Researcher: The target is a gammaproteobacterial ribonuclease P protein component: MPVPLARFDKSRRLLKAAEFQAVFDKAHYKVGHQHFLVLATRNPLGHPRLGLVIGKKNIRRAVKRNRIKRVVRDTFRLSNPSLDSLDIIFLARKGFDTLLPSQQTTIMRDTWQRLARKVERE

The starting binder is a nanobody: QLQLVESGGGLVQAGGSLRLSCTASGSTAKMGWFRQGPGKEREFVASIMVKSGRTYYVDSVKGRFTISRDNAKNTLYLQMNSLKSEDTAVYYCAAVTLEGGIWWDHWGKGTRVTVSS

The predicted pose of the binder on its target:
């Protein structure tokens, strides 16, 4: 019997290159921002999975990349249950690291709500 | 602690119908059905958002299965029509609680469905 945890374990993440490529190829939902892009496609799992693309070319400092990973994961974990059956990629662009952590958090909460509204309209 | 109790499983001939029920002892944000066939991993079947009523189905059951909920009885249903032998499985009710985030964190013990030719 599976015991789903409230934590962000491996079953909740995109880990394999093929999983990321499938989202890039079939993204039905997109939420754009000056400093990132969120892409999503439907999965058959009954719960969301999140993958992060936060490269050195966009966010040079490892400390900043790790902070962004934490903010994105934490806001996602506490987000709207309407984000159901989606494989989701957060793709960082240049500049997201220049925002205050509180601004990053506010923006990501809004981003997850915007994604949920797009999913609900269809 | 939230309790989920399934009922309605049984033996049915291919092409037949069954309705599964699951009564929840408390409030939920999302409810759904999973199933595990012989020698297979547990797989998602269908879900319903309690507040909005929005539903999701895996492709293999679309058009044949209907998930629904009676809010007054706090009861989840799965109407299974045009049953096939590959639908043979133990069916599990599952829930996401209002406090638990976005992951399935409560599970029933399951009810067995056997589809014979």
């Amino acid at each position: 019997m599976p015991v789903p945890l409230a934590r962000f374990d491996k079953s909740r993440r995109l880990l394999k290159a093929a999983e990321f490529q499938a989202v890039f190829d079939k993204a039905h939902y997109k939420v754009g921002h000056q400093h990132f892009l969120v892409l999503a496609t439907r999965n058959p799992l009954g719960h969301p999975r999140l993958g992060l693309v936060i490269g050195k070319k966009n966010i040079r400092r490892a400390v900043k990349r790790n902070r962004i990973k934490r903010v994105v994961r934490d806001t996602f974990r506490l987000s709207n249950p309407s984000l159901d059956s989606l494989d989701i990629i957060f793709l960082a662009r240049k500049g997201f690291d220049t925002l205050l952590p509180s601004q990053q958090t506010t923006i990501m909460r809004d981003t997850w709500q915007r994604l949920a509204r797009k999913v609900e309209r269809e | 602690q939230l309790q989920l109790v399934e009922s309605g499983g049984g033996l049915v001939q291919a092409g037949g119908s069954l309705r599964l029920s699951c009564t929840a002892s408390g409030s939920t944000a999302k409810m759904g059905w999973f199933r595990q066939g012989p020698g297979k991993e547990r797989e998602f079947v269908a879900s319903i958002m309690v507040k909005s009523g929005r539903t999701y189905y895996v492709d293999s059951v679309k058009g044949r299965f209907t998930i629904s909920r009676d809010n007054a009885k706090n009861t989840l249903y799965l109407q299974m029509n045009s049953l096939k032998s590959e639908d043979t499985a133990v069916y599990y009710c599952a829930a996401v609680t209002l406090e638990g985030g976005i992951w399935w964190d409560h599970w029933g013990k399951g009810t067995r469905v056997t589809v014979s030719s």

Where do they meet?

Modeller: Mainly at the target loops Pro44 to Pro48 and Ser79 to Ser85, with helix residues Arg12, Phe76 and Arg77 and strand residue Arg42. Binder Ile102 and Trp103 rest against target Pro48 and Phe76, while binder Lys30 forms a salt bridge with target Asp84. Numbering is sequential along each chain, not an antibody scheme. These structures and all effects on binding are a prediction model's plausible estimates, not measurements.

Researcher: With that design as the baseline, what does M49S do?

Modeller: M49S is predicted to be very harmful. Binder Met49 lies against target Pro81 and Ser82, and with serine the binder cannot be placed reliably. Serine is probably too short and polar to cover that surface.

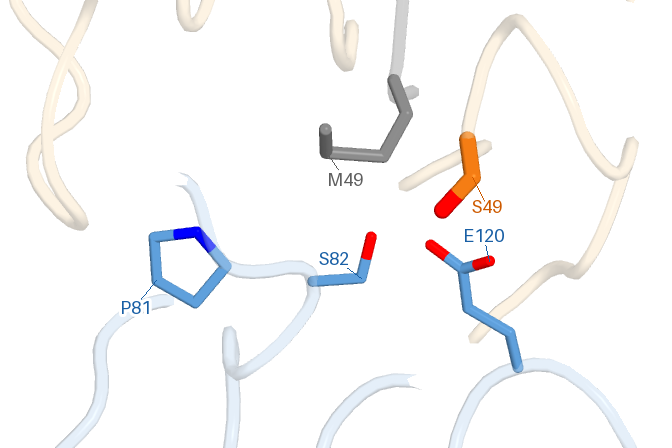
M49S near target Pro81 and Ser82, with the old side chain gray, the new one orange and target residues blue. Each close-up shows one of several predicted models, with close polar atoms joined by dashes; only those that persist from model to model count as bonds in the text.

Researcher: What about Y56R?

Modeller: Y56R is predicted to be helpful, and this mutant becomes the baseline. Like the tyrosine, binder Arg56 leans on target Arg42, despite their like charges, and it also reaches target Ser85. Elsewhere, binder Ile102 gains a backbone hydrogen bond with target Arg77, and binder Asp105 a salt bridge with target Arg7. Binder Ser47 and Arg54 lose hydrogen bonds to target Asp84 and Val119 respectively, but Arg54 also escapes the charge of target Arg42. The benefit may come from this wider adjustment.

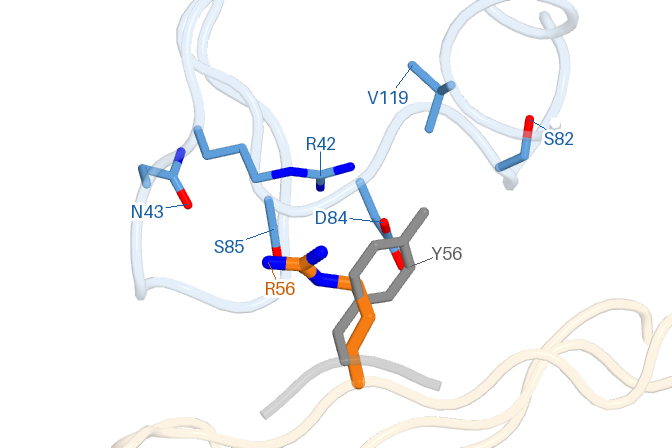
Y56R beside target Arg42 and Ser85.

Researcher: And I102W?

Modeller: I102W is predicted to be harmless but no real gain, so isoleucine stays. Binder Ile102 contacts target Pro48, Phe76, Arg77 and Ser79 through Pro81. Tryptophan keeps the packing with Pro48 and Pro81, and hydrogen bonds to the backbone of Ser79 instead of Arg77. The binder shifts, and new contacts, such as its Met49 against target Asp84, may offset the losses.

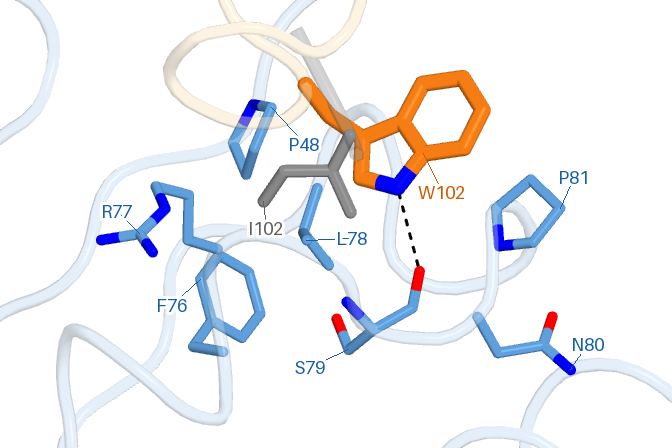
I102W among target Pro48, Phe76, Arg77, Ser79 and Pro81.

Researcher: How does W104N fare?

Modeller: The prediction for W104N is severe harm. Binder Trp104 hydrogen bonds to the backbone of target Gly46, whereas the mutant has no dependable binding arrangement. Asparagine can donate hydrogen bonds too, but may lack the reach or bulk needed here.

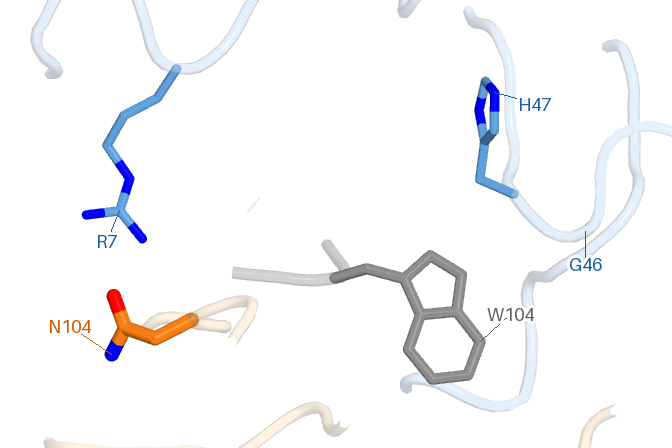
W104N overlaid on the baseline pose, near target Gly46 and His47.

Researcher: What happens with W103Q?

Modeller: W103Q is predicted to be harmful. Binder Trp103 sits against target Phe8, Arg12, Pro48 and Phe76, while glutamine only grazes target Asp9 and Arg12. The binder moves, and its Asp105 loses salt bridges to target Arg7 and Arg12. This largely nonpolar patch seems to suit a broad ring better than a polar amide.

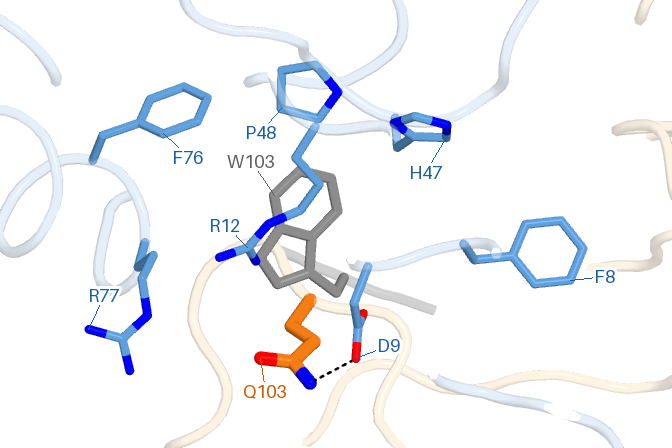
W103Q with target Phe8, Asp9, Arg12, Pro48 and Phe76.

Researcher: And R54K?

Modeller: R54K should be harmless, with no appreciable predicted change, and is not kept. Binder Arg54 brushes target Val119, Glu120 and Glu122. Lysine preserves the positive charge and hydrogen bonds to the Val119 backbone, while binder Asp105 loses its bridge to target Arg7, perhaps an even trade.

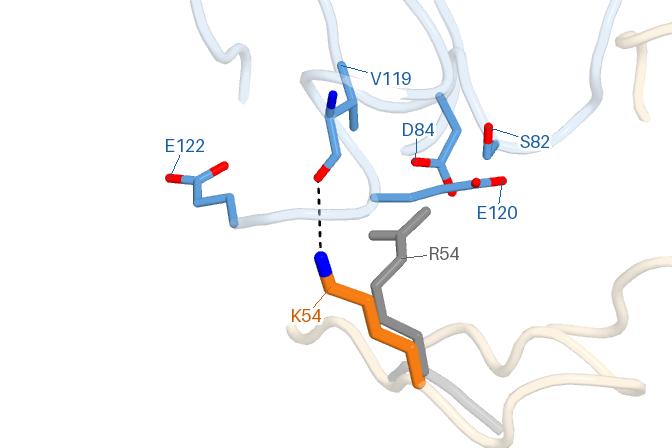
R54K near target Val119, Glu120 and Glu122.

Researcher: What does A29Y do?

Modeller: In the predictions, A29Y is harmful. Binder Ala29 hardly reaches target Pro81, and tyrosine makes fuller contact with it. Binder Trp103 also gains target His47, but binder Asp105 loses its bridges to target Arg7 and Arg12. These mixed changes do not clearly explain the decline.

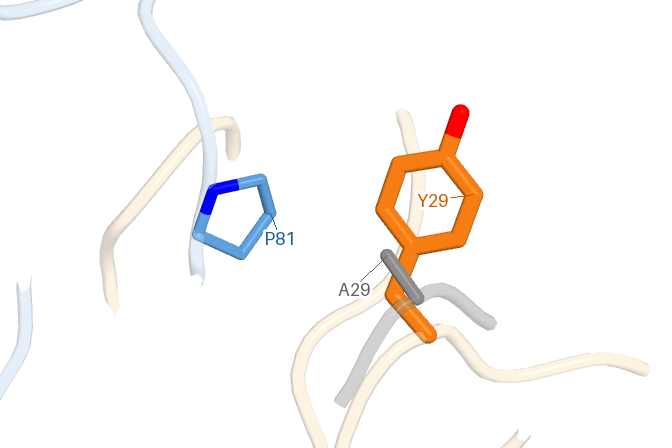
A29Y beside target Pro81.

Researcher: How about I102P?

Modeller: I102P is predicted to be helpful and joins Y56R in the baseline. Binder Pro102 retains target Pro48, Phe76 and Arg77, giving up isoleucine's packing with Ser79 through Pro81 and its backbone hydrogen bond with Arg77. Next door, binder Trp103 gains contact with target His47 and a hydrogen bond to the backbone of target Pro48. Proline restricts the backbone and may hold the binder loop in a favorable shape. Binder Asp105 loses both salt bridges here too, so they appear dispensable.

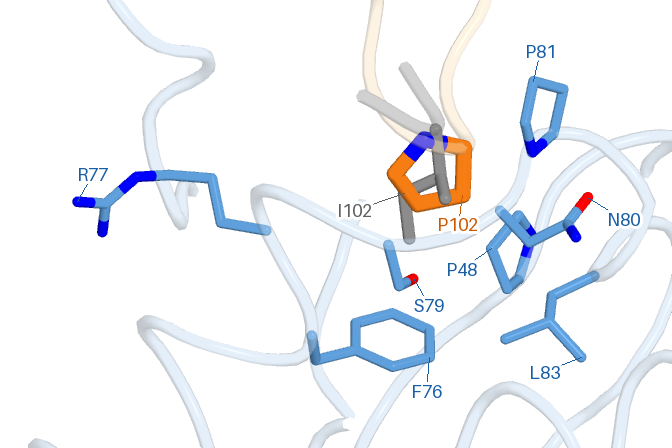
I102P among target Pro48, Phe76 and Arg77.

Researcher: What about P102E?

Modeller: P102E is expected to be very harmful. Binder Pro102 fits against target Pro48, Phe76 and Arg77, but glutamate yields no convincing complex. Burying a charge beside the first two is probably costly, even with an arginine nearby.

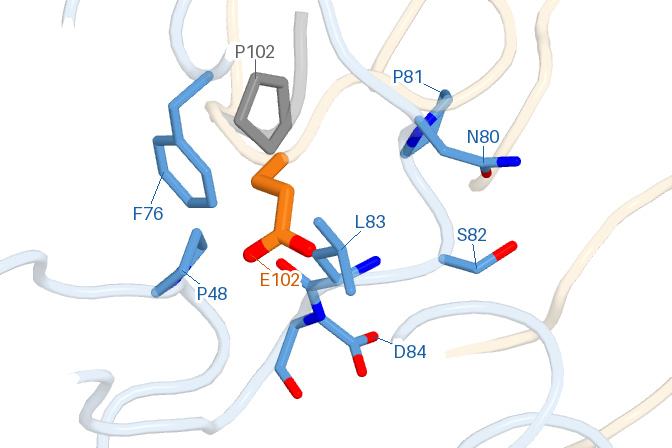
P102E overlaid on the baseline pose, near target Pro48, Phe76 and Leu83.

Researcher: And S47V?

Modeller: S47V comes out as harmful in the predictions. Serine and valine alike make only marginal contact with target Asp84, so the local picture explains little. The cost may be indirect: binder Arg54 loses a hydrogen bond to the backbone of target Glu122, and binder Val96 comes away from target Pro81.

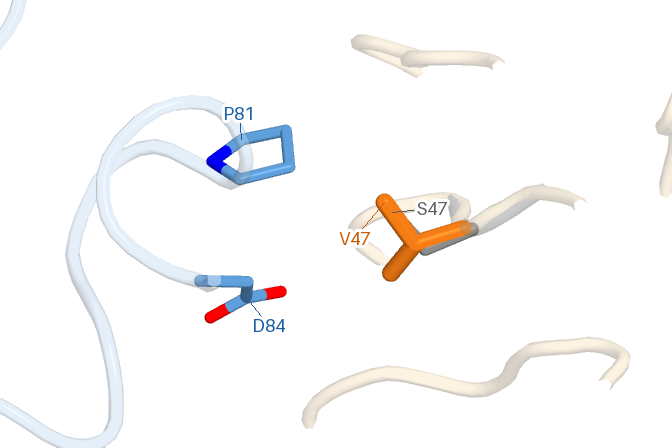
S47V near target Pro81 and Asp84, with the baseline binder overlaid on the mutant's pose.

Researcher: How does G101Y fare?

Modeller: G101Y is predicted to do great harm. Binder Gly101 skims target Arg77, Ser79 and Pro81, and with tyrosine the binder's placement becomes uncertain. There may be no room for a ring, or the loop may need backbone angles that glycine adopts most easily.

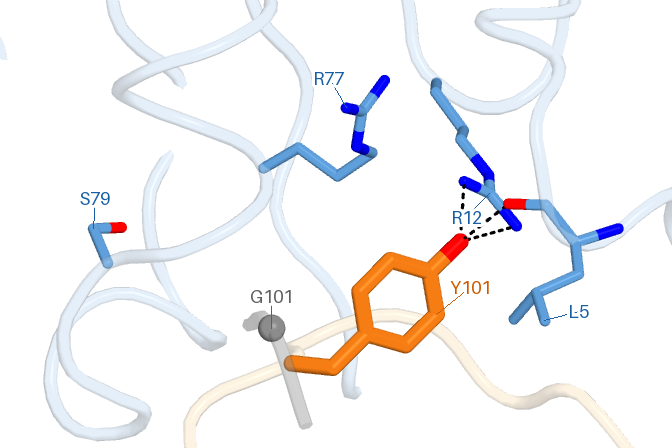
G101Y with target Leu5, Arg12, Arg77 and Ser79.

Researcher: What does P102V do?

Modeller: P102V is predicted to be harmless, about level with proline, which stays. Valine keeps target Pro48, Phe76 and Arg77, adds Asn80 and makes a backbone hydrogen bond with Arg77. In exchange, binder Trp103 loses its contact with target His47 and its hydrogen bond to target Pro48. Another compact nonpolar residue apparently serves as well.

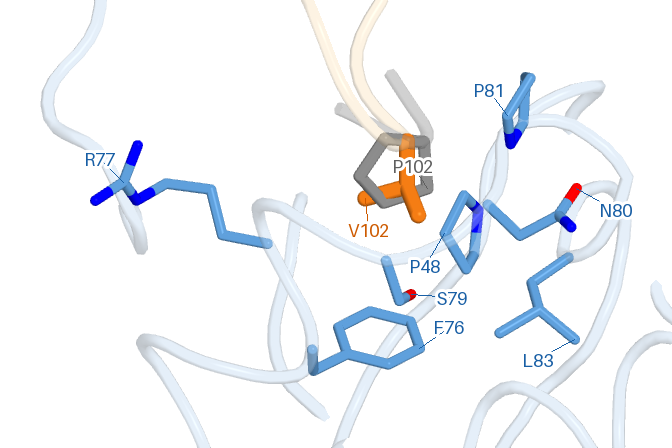
P102V among target Pro48, Phe76, Arg77 and Asn80.

Researcher: And P102Y?

Modeller: For P102Y, the predicted effect is very harmful. No trustworthy arrangement replaces proline's fit against target Pro48, Phe76 and Arg77. The long aromatic side chain may be hard to accommodate, though size cannot be the whole story, since tryptophan matched isoleucine when the binder shifted.

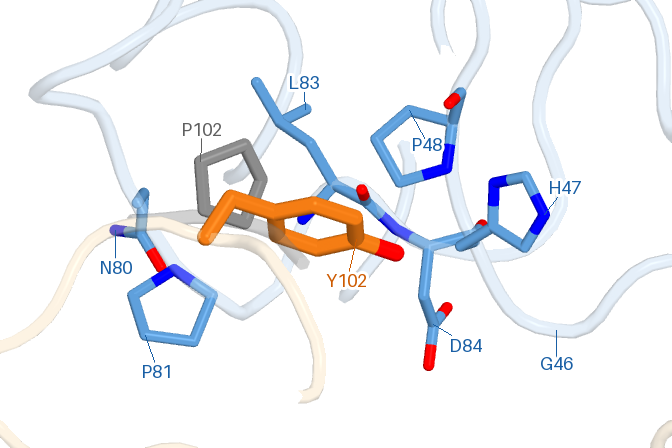
P102Y overlaid on the baseline pose, near target Pro48, Pro81 and Leu83.

Researcher: What about P102S?

Modeller: P102S is also predicted to be very harmful, leaving the binder without a reliable position. Being small is evidently not enough: serine presumably offers too little nonpolar surface to replace proline against target Pro48 and Phe76.

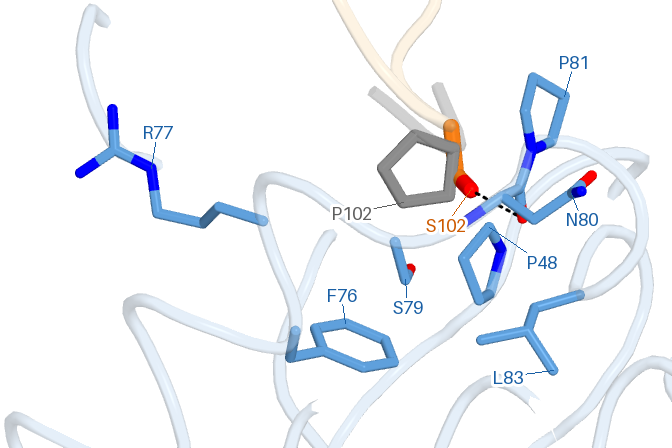
P102S among target Pro48, Phe76 and Arg77.

Researcher: What happens with S47R?

Modeller: S47R is predicted to be very helpful, and the mutation enters the baseline. Where binder Ser47 scarcely reaches target Asp84, arginine forms a salt bridge. Its length and positive charge, which serine and valine both lack, are the likely reasons. Binder Lys30 also settles against target Pro81 as binder Ala29 leaves it, and binder Pro102 adds target Ser79 and Leu83.

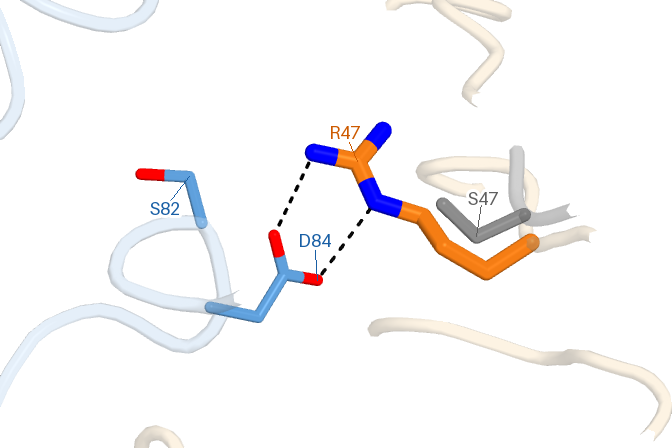
S47R beside target Ser82 and Asp84.

Researcher: How does P102W fare on this baseline?

Modeller: Here P102W is predicted to be strongly harmful. Binder Pro102 nestles among target Pro48, Phe76, Arg77, Ser79 and Leu83, and tryptophan gives no credible complex. Its earlier tie was with isoleucine in a weaker baseline. The snugger fit may now leave less freedom to shift around a large ring.

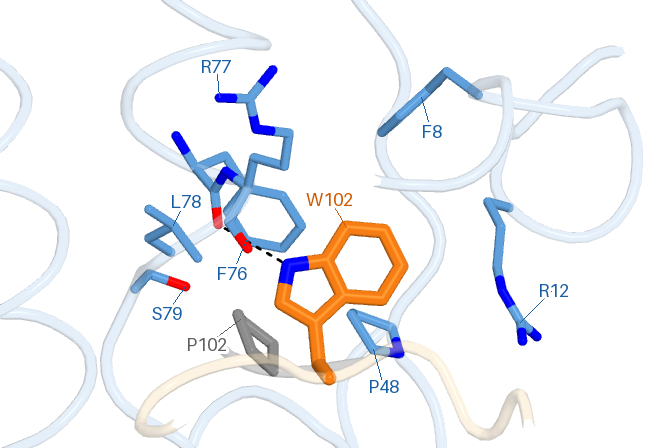
P102W with target Pro48, Phe76, Arg77 and Ser79.

Researcher: And P102H?

Modeller: The predictions make P102H very harmful. Histidine keeps all of proline's partners, adds target Pro81, and hydrogen bonds to target Ser79 and the backbones of target Phe76, Asn80 and Leu83. Binder Lys30 loses its packing with target Pro81, but the contacts do not explain so large a drop. Possibly the new bonds fail to repay the cost of stripping water from a polar ring.

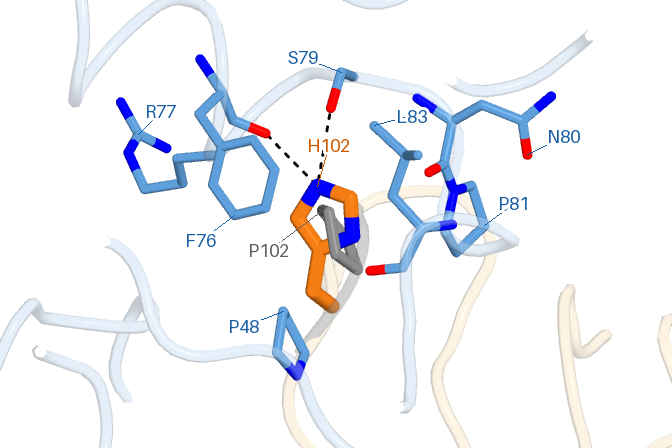
P102H among target Phe76, Ser79, Asn80 and Leu83.

Researcher: What does K30M do?

Modeller: K30M is predicted to be highly harmful. Binder Lys30 forms a salt bridge with target Asp84 and a hydrogen bond to the backbone of target Pro81. Methionine touches both residues but makes neither bond, and binder Pro102 loses target Ser79. Since the side chains are similar in size, lysine's charged tip is probably what matters.

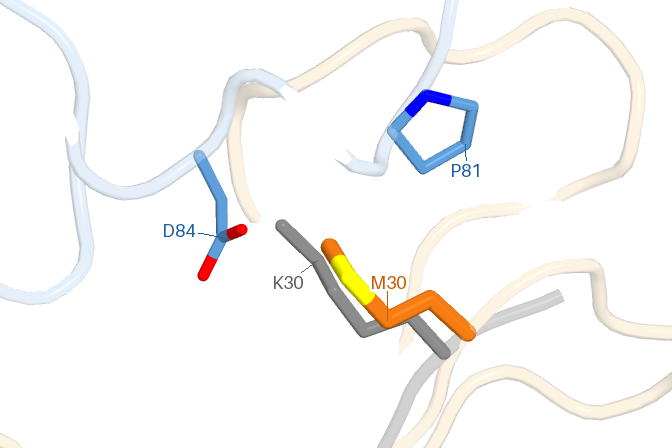
K30M beside target Pro81 and Asp84.

Researcher: Which design is best overall?

Modeller: S47R+Y56R+I102P, which has a confidently modelled interface and is predicted to be far better than the start. Its sequence is: QLQLVESGGGLVQAGGSLRLSCTASGSTAKMGWFRQGPGKEREFVARIMVKSGRTRYVDSVKGRFTISRDNAKNTLYLQMNSLKSEDTAVYYCAAVTLEGGPWWDHWGKGTRVTVSS

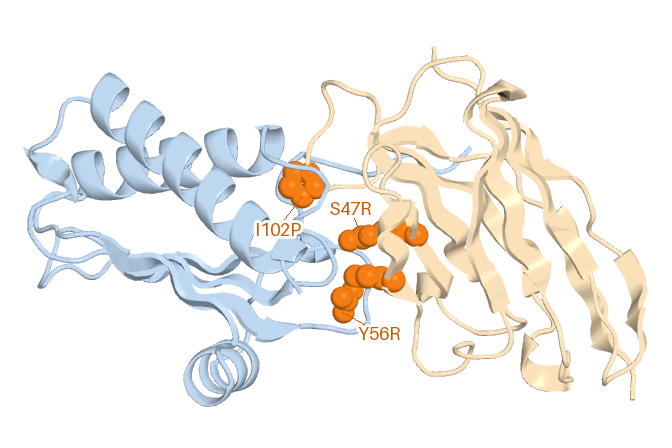
The whole final complex, with the target pale blue, the binder pale orange and the side chains of S47R+Y56R+I102P as orange spheres.

Researcher: What does this target want from a binder?

Modeller: The predictions favor long, positive side chains facing target Asp84, supplied by binder Lys30 and Arg47. At target Pro48 and Phe76, they favor a compact nonpolar residue at binder position 102, proline or valine, beside the broad ring of binder Trp103. Around that core, they favor keeping binder Gly101, binder Met49 against target Pro81 and Ser82, and binder Trp104 bonded to target Gly46. Arginine is preferred to tyrosine at binder position 56, while position 54 accepts arginine or lysine.

On the binder, they argue against uncharged residues at 30 and 47, polar, charged or aromatic replacements for Pro102, tyrosine at 29 or 101, and smaller polar residues at 49, 103 or 104. They reward a side chain whose chemistry matches its patch more consistently than one that simply adds contacts.